Student: The target is a BLUF domain-containing protein from Sphingobium sp. SCG-1: MLSNILPNLMHLKDPFRDGRYLGPAKGEAMRQIVYLSKATIAGDEADLAAIFDQSRHNNAIDGVTGLLWFEGGWFLQAFEGPAESVAPTFARIRADTRHTNITILVDRPISQREFGTWTMGRFRPGEEADDDAKMKRLLINATDEVSGLFLKMLERTT

The starting design is an 80-residue minibinder: SLTPLEKRVLKAINHLKALMKKYPDNPRVLGMLKFGIHVLRLLGRSAIKTGIEPDKDFFQEFADFIEKRVNRIVKAQEAQ

Structure prediction before any mutation:
Amino acid sequence: MLSNILPNLMHLKDPFRDGRYLGPAKGEAMRQIVYLSKATIAGDEADLAAIFDQSRHNNAIDGVTGLLWFEGGWFLQAFEGPAESVAPTFARIRADTRHTNITILVDRPISQREFGTWTMGRFRPGEEADDDAKMKRLLINATDEVSGLFLKMLERTT
Amino acid sequence: SLTPLEKRVLKAINHLKALMKKYPDNPRVLGMLKFGIHVLRLLGRSAIKTGIEPDKDFFQEFADFIEKRVNRIVKAQEAQ
């Protein structure tokens, strides 16, 4: 009966196949991916700053918006943008050796952006209230499914 | 007739369900555990869909991460 954990595919097929676009033509086809992965790095301040600096520049050029969260050796990221940008961005993420076991939680078309920019956050002991407030602002336009993943990561003791 | 992958996912889920029984009247702990179980189901579905199995300890490592968060909640509640 545990096959009940298998009812449906969680992501849509890639609308591009063999260099030909096969999905519905929407004129502004945007794609959103949310994944969880296990860090292979310690995730100290220098590690995370390097990730932030590299990703922020690349994502701004590629029109990718989203949120990357790091806590306890785990990365959770939602990122979105034109399908032509999202596919190669995810390929670079899959090839990045700073994490492993990359597991897609959400992969869907979207009609409008749910994040204003691309940014990164991490668990900071003693800064929980500030981090929670920032996260809630970043998630104001996200769907309940996506925002729920991040907000539960932030749930604290206070 | 569970596959090895399904057994590993179930074992991690049952770990968190056992913790729920230890804290039946603690809404913050129960909320965290329900979240962990929800994510474990998503992780299992993704692995089956893609055919890319995580390392054998992956699901248990996630359950352990959720348990650490539960322990922080309980410790803070016991302090005040």

Where do they meet?

Tutor: All the structures and outcomes here are computed, not measured. The target offers a strand surface with L36, K38, E71, W74, T103 and L105, beside a helix with L149, K152 and M153. On binder helix 2, F35 lies against that helix and L43 against the strands. On binder helix 3, F58, F62 and F65 gather around target W74, while R69 and R72 form salt bridges with target E71.

Student: How does E61F/F62M, on helix 3, fare?

Tutor: It ranks far worse. In the parent sequence, E61 only grazes target K38 and W74, while F62 rests on target L36 and W74. The variant cannot be placed reliably, so its contacts are unknown. Losing the ring at 62 may matter, but this step doesn't separate the swaps.

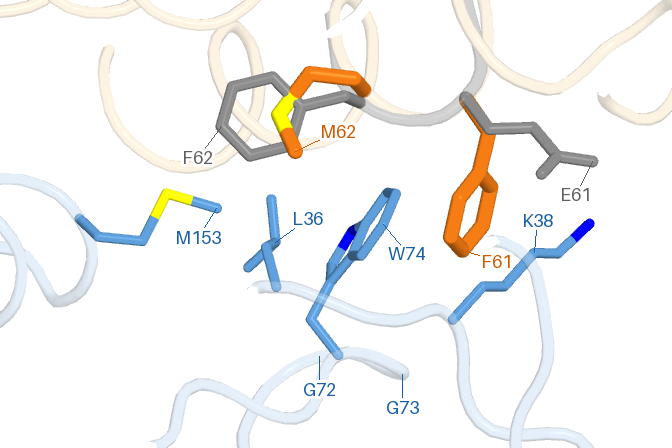
E61F/F62M near target L36, K38 and W74, with old side chains gray, new ones orange and target residues blue. Here and below, any dashes link polar atoms that lie close in one sampled model; the description keeps to bonds found in a majority of the models.

Student: What about L43M, on helix 2?

Tutor: That ranks better and becomes the parent sequence. Leucine touches target L36, T103 and L105; methionine keeps T103 and reaches W74. Binder R28 gains a salt bridge to target E155, although binder S46 and D55 lose hydrogen bonds. A flexible, unbranched side chain may let the interface settle differently.

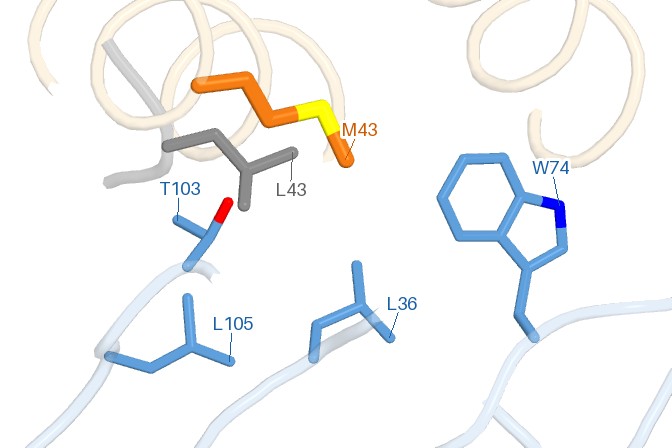
L43M with target L36, W74, T103 and L105.

Student: And M43H at the same position?

Tutor: Histidine ranks worse. It hydrogen-bonds to target T103 and touches N101, but gives up W74, and binder R28 loses its new salt bridge. A rigid polar ring may suit this partly hydrophobic patch poorly, even with a hydrogen bond.

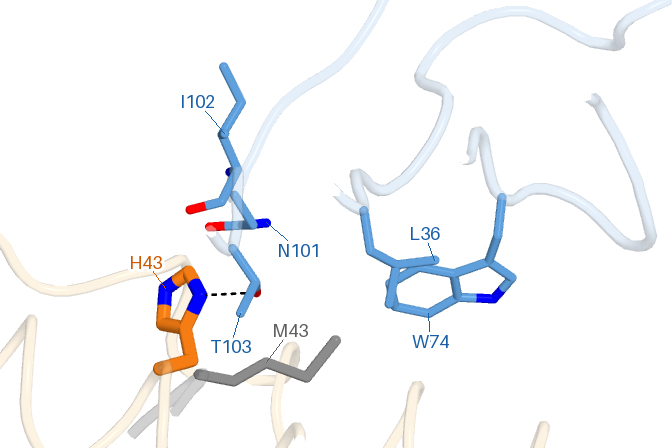
M43H with target W74, N101 and T103.

Student: What does L42W do next door?

Tutor: This swap ranks far worse. Leucine rests on target L105, whereas tryptophan only skims T103, I104 and L105, and the binder shifts on the target. The large ring probably doesn't fit the original arrangement.

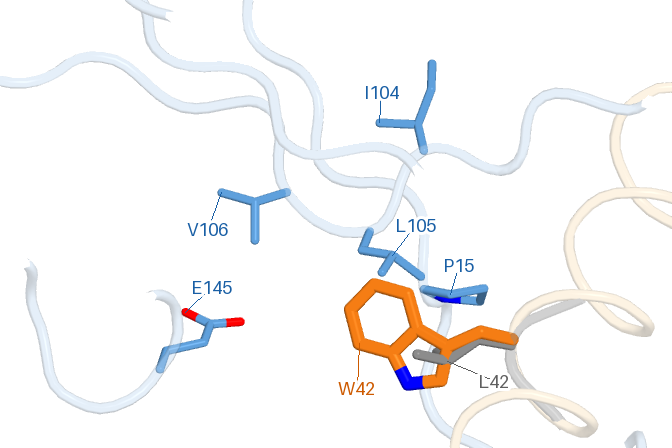
L42W near target I104, L105 and V106, with the old binder laid onto the new pose.

Student: How about F65K/I73Y, both on helix 3?

Tutor: The pair ranks far worse. F65 covers target E71, G72, W74 and M153, of which lysine keeps only W74. I73 touches target E155, but tyrosine finds no lasting partner, and the binder moves. Either loss of packing could be responsible.

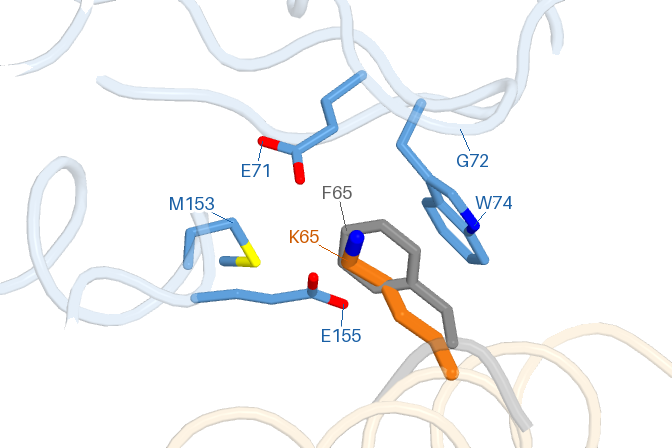
F65K with target E71, G72, W74 and M153.

Student: What happens with R69K, on the same helix?

Tutor: It ranks better, so K69 joins M43 in the parent sequence. Both arginine and lysine form a salt bridge with target E71 and a hydrogen bond to the backbone of target M153. Lysine also packs against M153, suggesting that its slimmer tip fits more snugly while supplying the same charge.

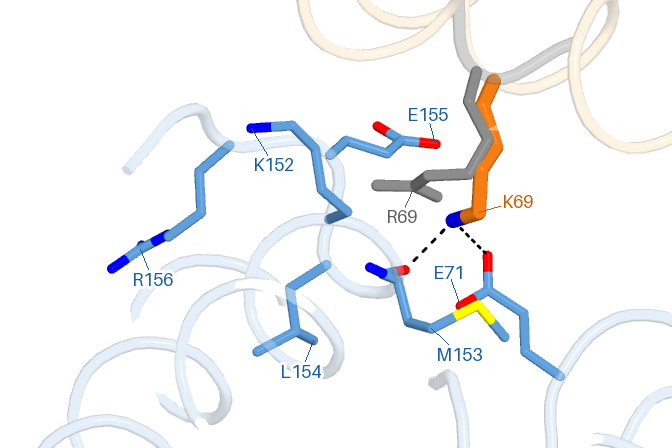
R69K with target E71, M153 and E155.

Student: And E61D?

Tutor: The ranking is about the same, and E61 stays. Either acid forms a salt bridge with target K38. The shorter aspartate also packs against that lysine, with no evident benefit here.

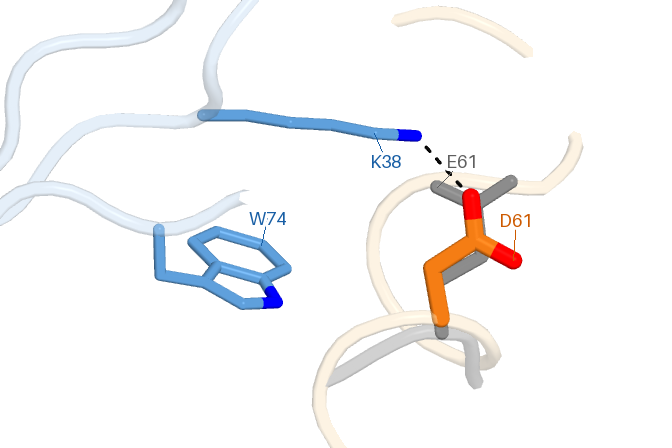
E61D with target K38 and W74.

Student: What comes of F35H/F58D, one swap on each interface helix?

Tutor: Together they rank far worse. H35 keeps the contacts F35 has with target L149 and K152. D58 trades packing on target W74 and N101 for a salt bridge to K38 and a hydrogen bond to N101. Those polar links may not repay uncovering the tryptophan, though this step alone can't assign blame.

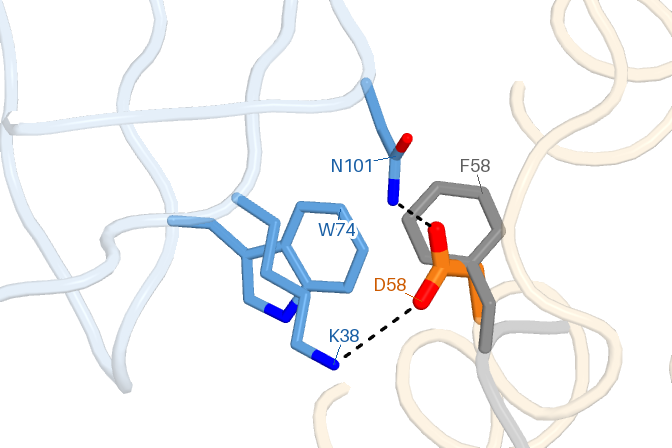
F58D with target K38, W74 and N101.

Student: And R28M/F58Q, on the same two helices?

Tutor: That ranks worse. Binder position 28 moves from target T157 to E155 and T158. Q58 touches target K38 and hydrogen-bonds to N101, but leaves W74. Again a polar residue at 58 loses the tryptophan, although R28M may share the cost.

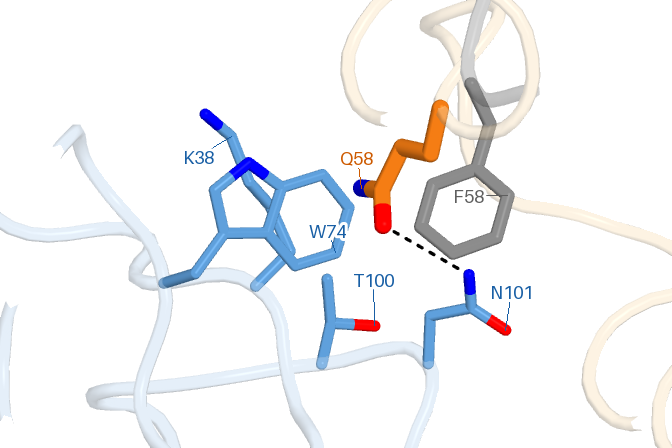
F58Q with target K38, W74 and N101.

Student: Where does M43A land?

Tutor: About level with the parent sequence, which keeps M43. Alanine gives up methionine's packing on target W74 and T103, only brushing T103 and L105. Binder S46 regains its hydrogen bond to the backbone of target I104, which may help compensate. So reaching W74 is unlikely to be the whole reason methionine outranks leucine.

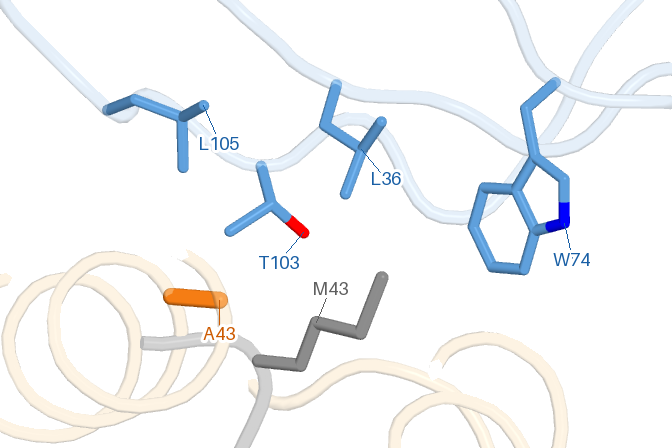
M43A with target L36, W74, T103 and L105.

Student: What about combining F35H/E61D?

Tutor: The combination ranks better, and both swaps enter the parent sequence. H35 keeps target L149 and K152 and adds M153, while D61 adds packing to its salt bridge with target K38. Elsewhere, binder M43 gains target L36, and binder S46 bonds to the backbone of target I104.

Since E61D alone makes little difference, the gain seems to need H35, by itself or with D61. A smaller polar ring may suit a patch that mixes hydrophobic and charged side chains. This also makes D58 the likelier problem in F35H/F58D.

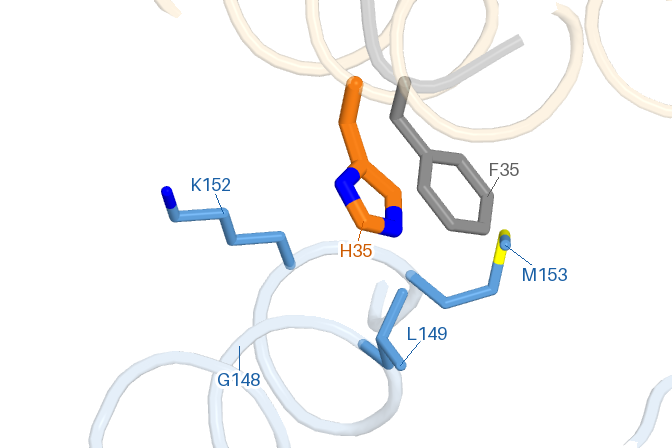
F35H with target G148, L149, K152 and M153.

Student: How does N26D/D61E compare?

Tutor: It ranks far worse. Binder position 26, in a loop, has no stable target contact either way. E61 loses the packing and salt bridge that D61 has with target K38. Yet the two acids rank alike in an earlier step, so the contacts don't fully explain a drop this large.

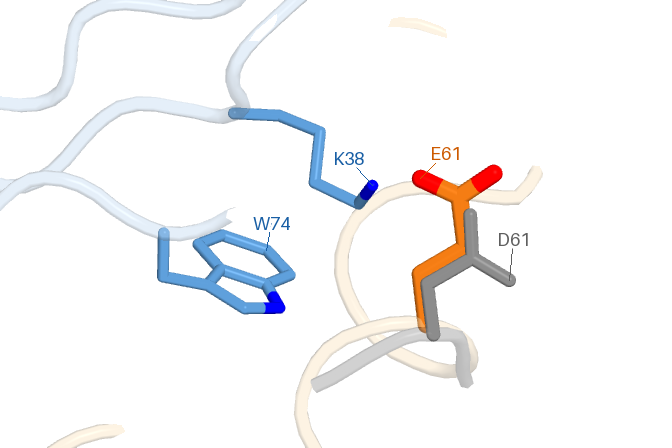
D61E with target K38 and W74.

Student: And M32Q/F65L, on helices 2 and 3?

Tutor: This step ranks far worse. In the parent sequence, M32 lies against target M153, and F65 against target E71, G72 and W74. No dependable placement emerges for the variant. It replaces a hydrophobic side chain with a polar one and removes an aromatic ring, and either could hurt.

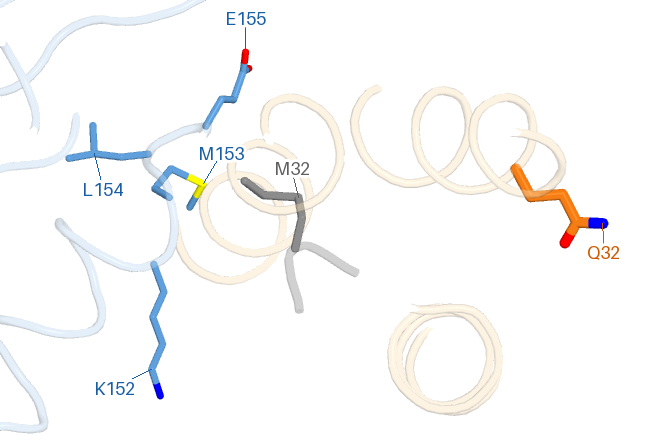
M32Q near target K152, M153 and E155, with the variant laid onto the earlier design's pose.

Student: What does P54F do, in the loop before helix 3?

Tutor: It leaves the ranking essentially unchanged and isn't kept. Proline hardly reaches target N101, while phenylalanine lies across N101, I102 and T103. However, binder D55 loses its hydrogen bonds and packing with target N101, so gain and loss may cancel.

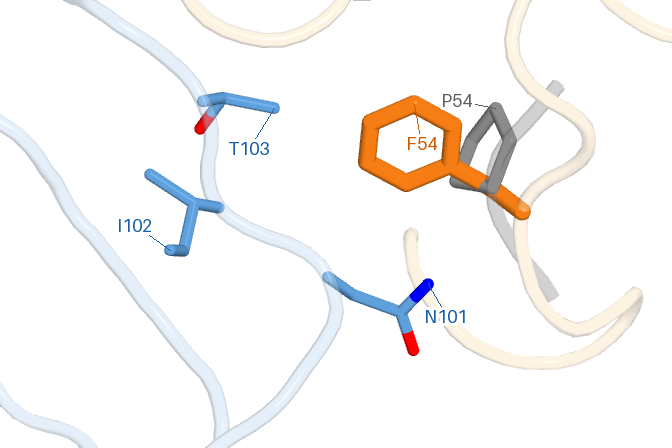
P54F with target N101, I102 and T103.

Student: What about F65V by itself?

Tutor: Valine ranks far worse. The ring that rests on target E71, G72 and W74 is gone, and the binder's position becomes uncertain. This swap isolates position 65. Valine is probably too short to cover that surface, and it is also less comfortable in a helix.

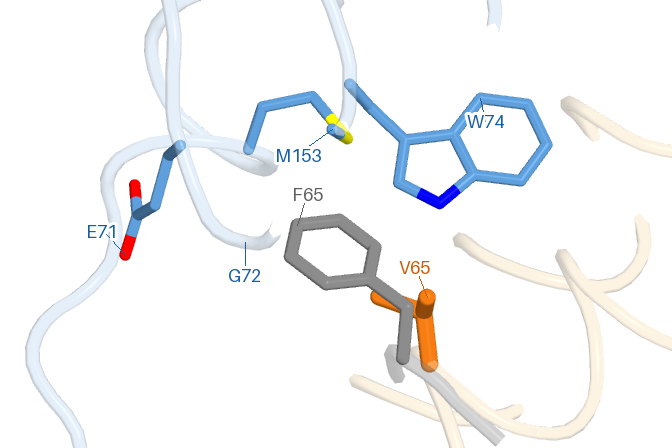
F65V with target E71, G72, W74 and M153.

Student: And V39N/F65M?

Tutor: That also ranks far worse, with no trustworthy structure to inspect. Binder V39, on helix 2, has only glancing contact with target L36, L149 and M153 beforehand. Methionine may be unable to replace the flat face of F65 against target W74, but a polar asparagine near those hydrophobic residues could also be costly.

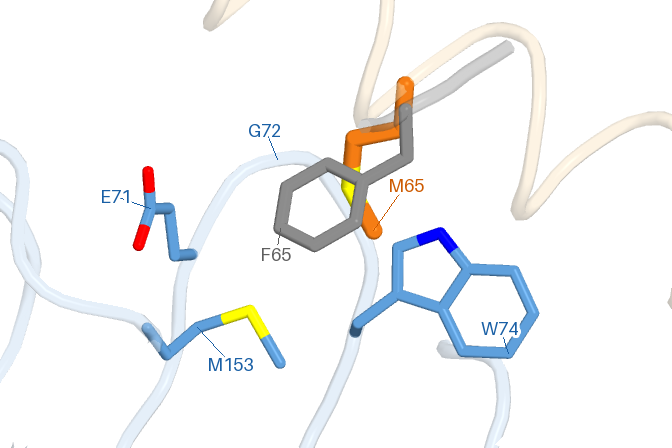
F65M near target E71, G72 and W74, with the variant laid onto the earlier design's pose.

Student: How does M43P/D61E turn out?

Tutor: It ranks far worse. Binder position 43 keeps target T103 but exchanges L36 for L105, and E61 retains the salt bridge to target K38. Binder D55 loses its hydrogen bonds to target N101, and binder M32 leaves target M153. Proline lacks the backbone NH a helix relies on and may distort helix 2, though its effect isn't separated from D61E.

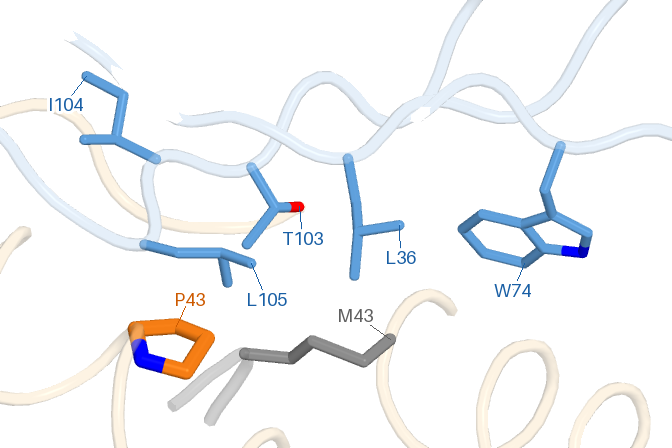
M43P with target L36, T103 and L105.

Student: Which design is best overall?

Tutor: The one carrying F35H/L43M/E61D/R69K, which ranks far better than the start and has a confidently predicted interface: SLTPLEKRVLKAINHLKALMKKYPDNPRVLGMLKHGIHVLRLMGRSAIKTGIEPDKDFFQDFADFIEKKVNRIVKAQEAQ

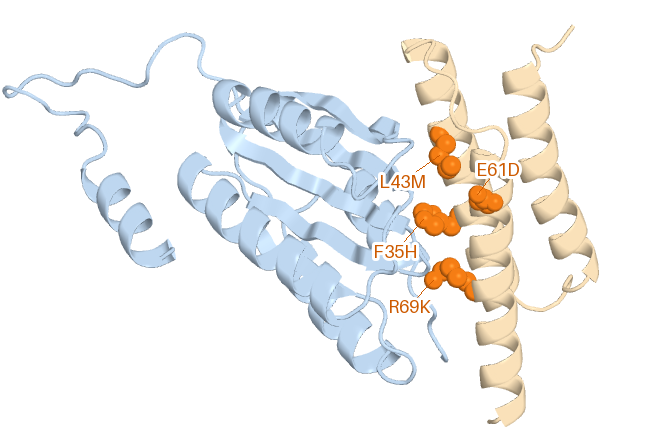
The whole final complex, with the target pale blue, the binder pale orange and the side chains that differ from the start as orange spheres.

Student: What does this target want from a binder?

Tutor: The predictions favor an aromatic core of binder F58, F62 and F65 around target W74. The evidence is clearest for F65, since the others change only in paired swaps. Around that core they favor complementary charges: binder D61 facing target K38, and binder K69 and R72 facing target E71 and E155. On helix 2, they favor histidine at 35 against the target helix, at least alongside D61, and methionine at 43, where alanine does about as well.

They disfavor tryptophan at binder position 42, histidine at 43 and valine at 65, as well as designs with a polar residue at 58 or proline at 43. Extra contacts alone don't ensure stronger predicted binding, and every design that gives up one of the three core rings ranks worse.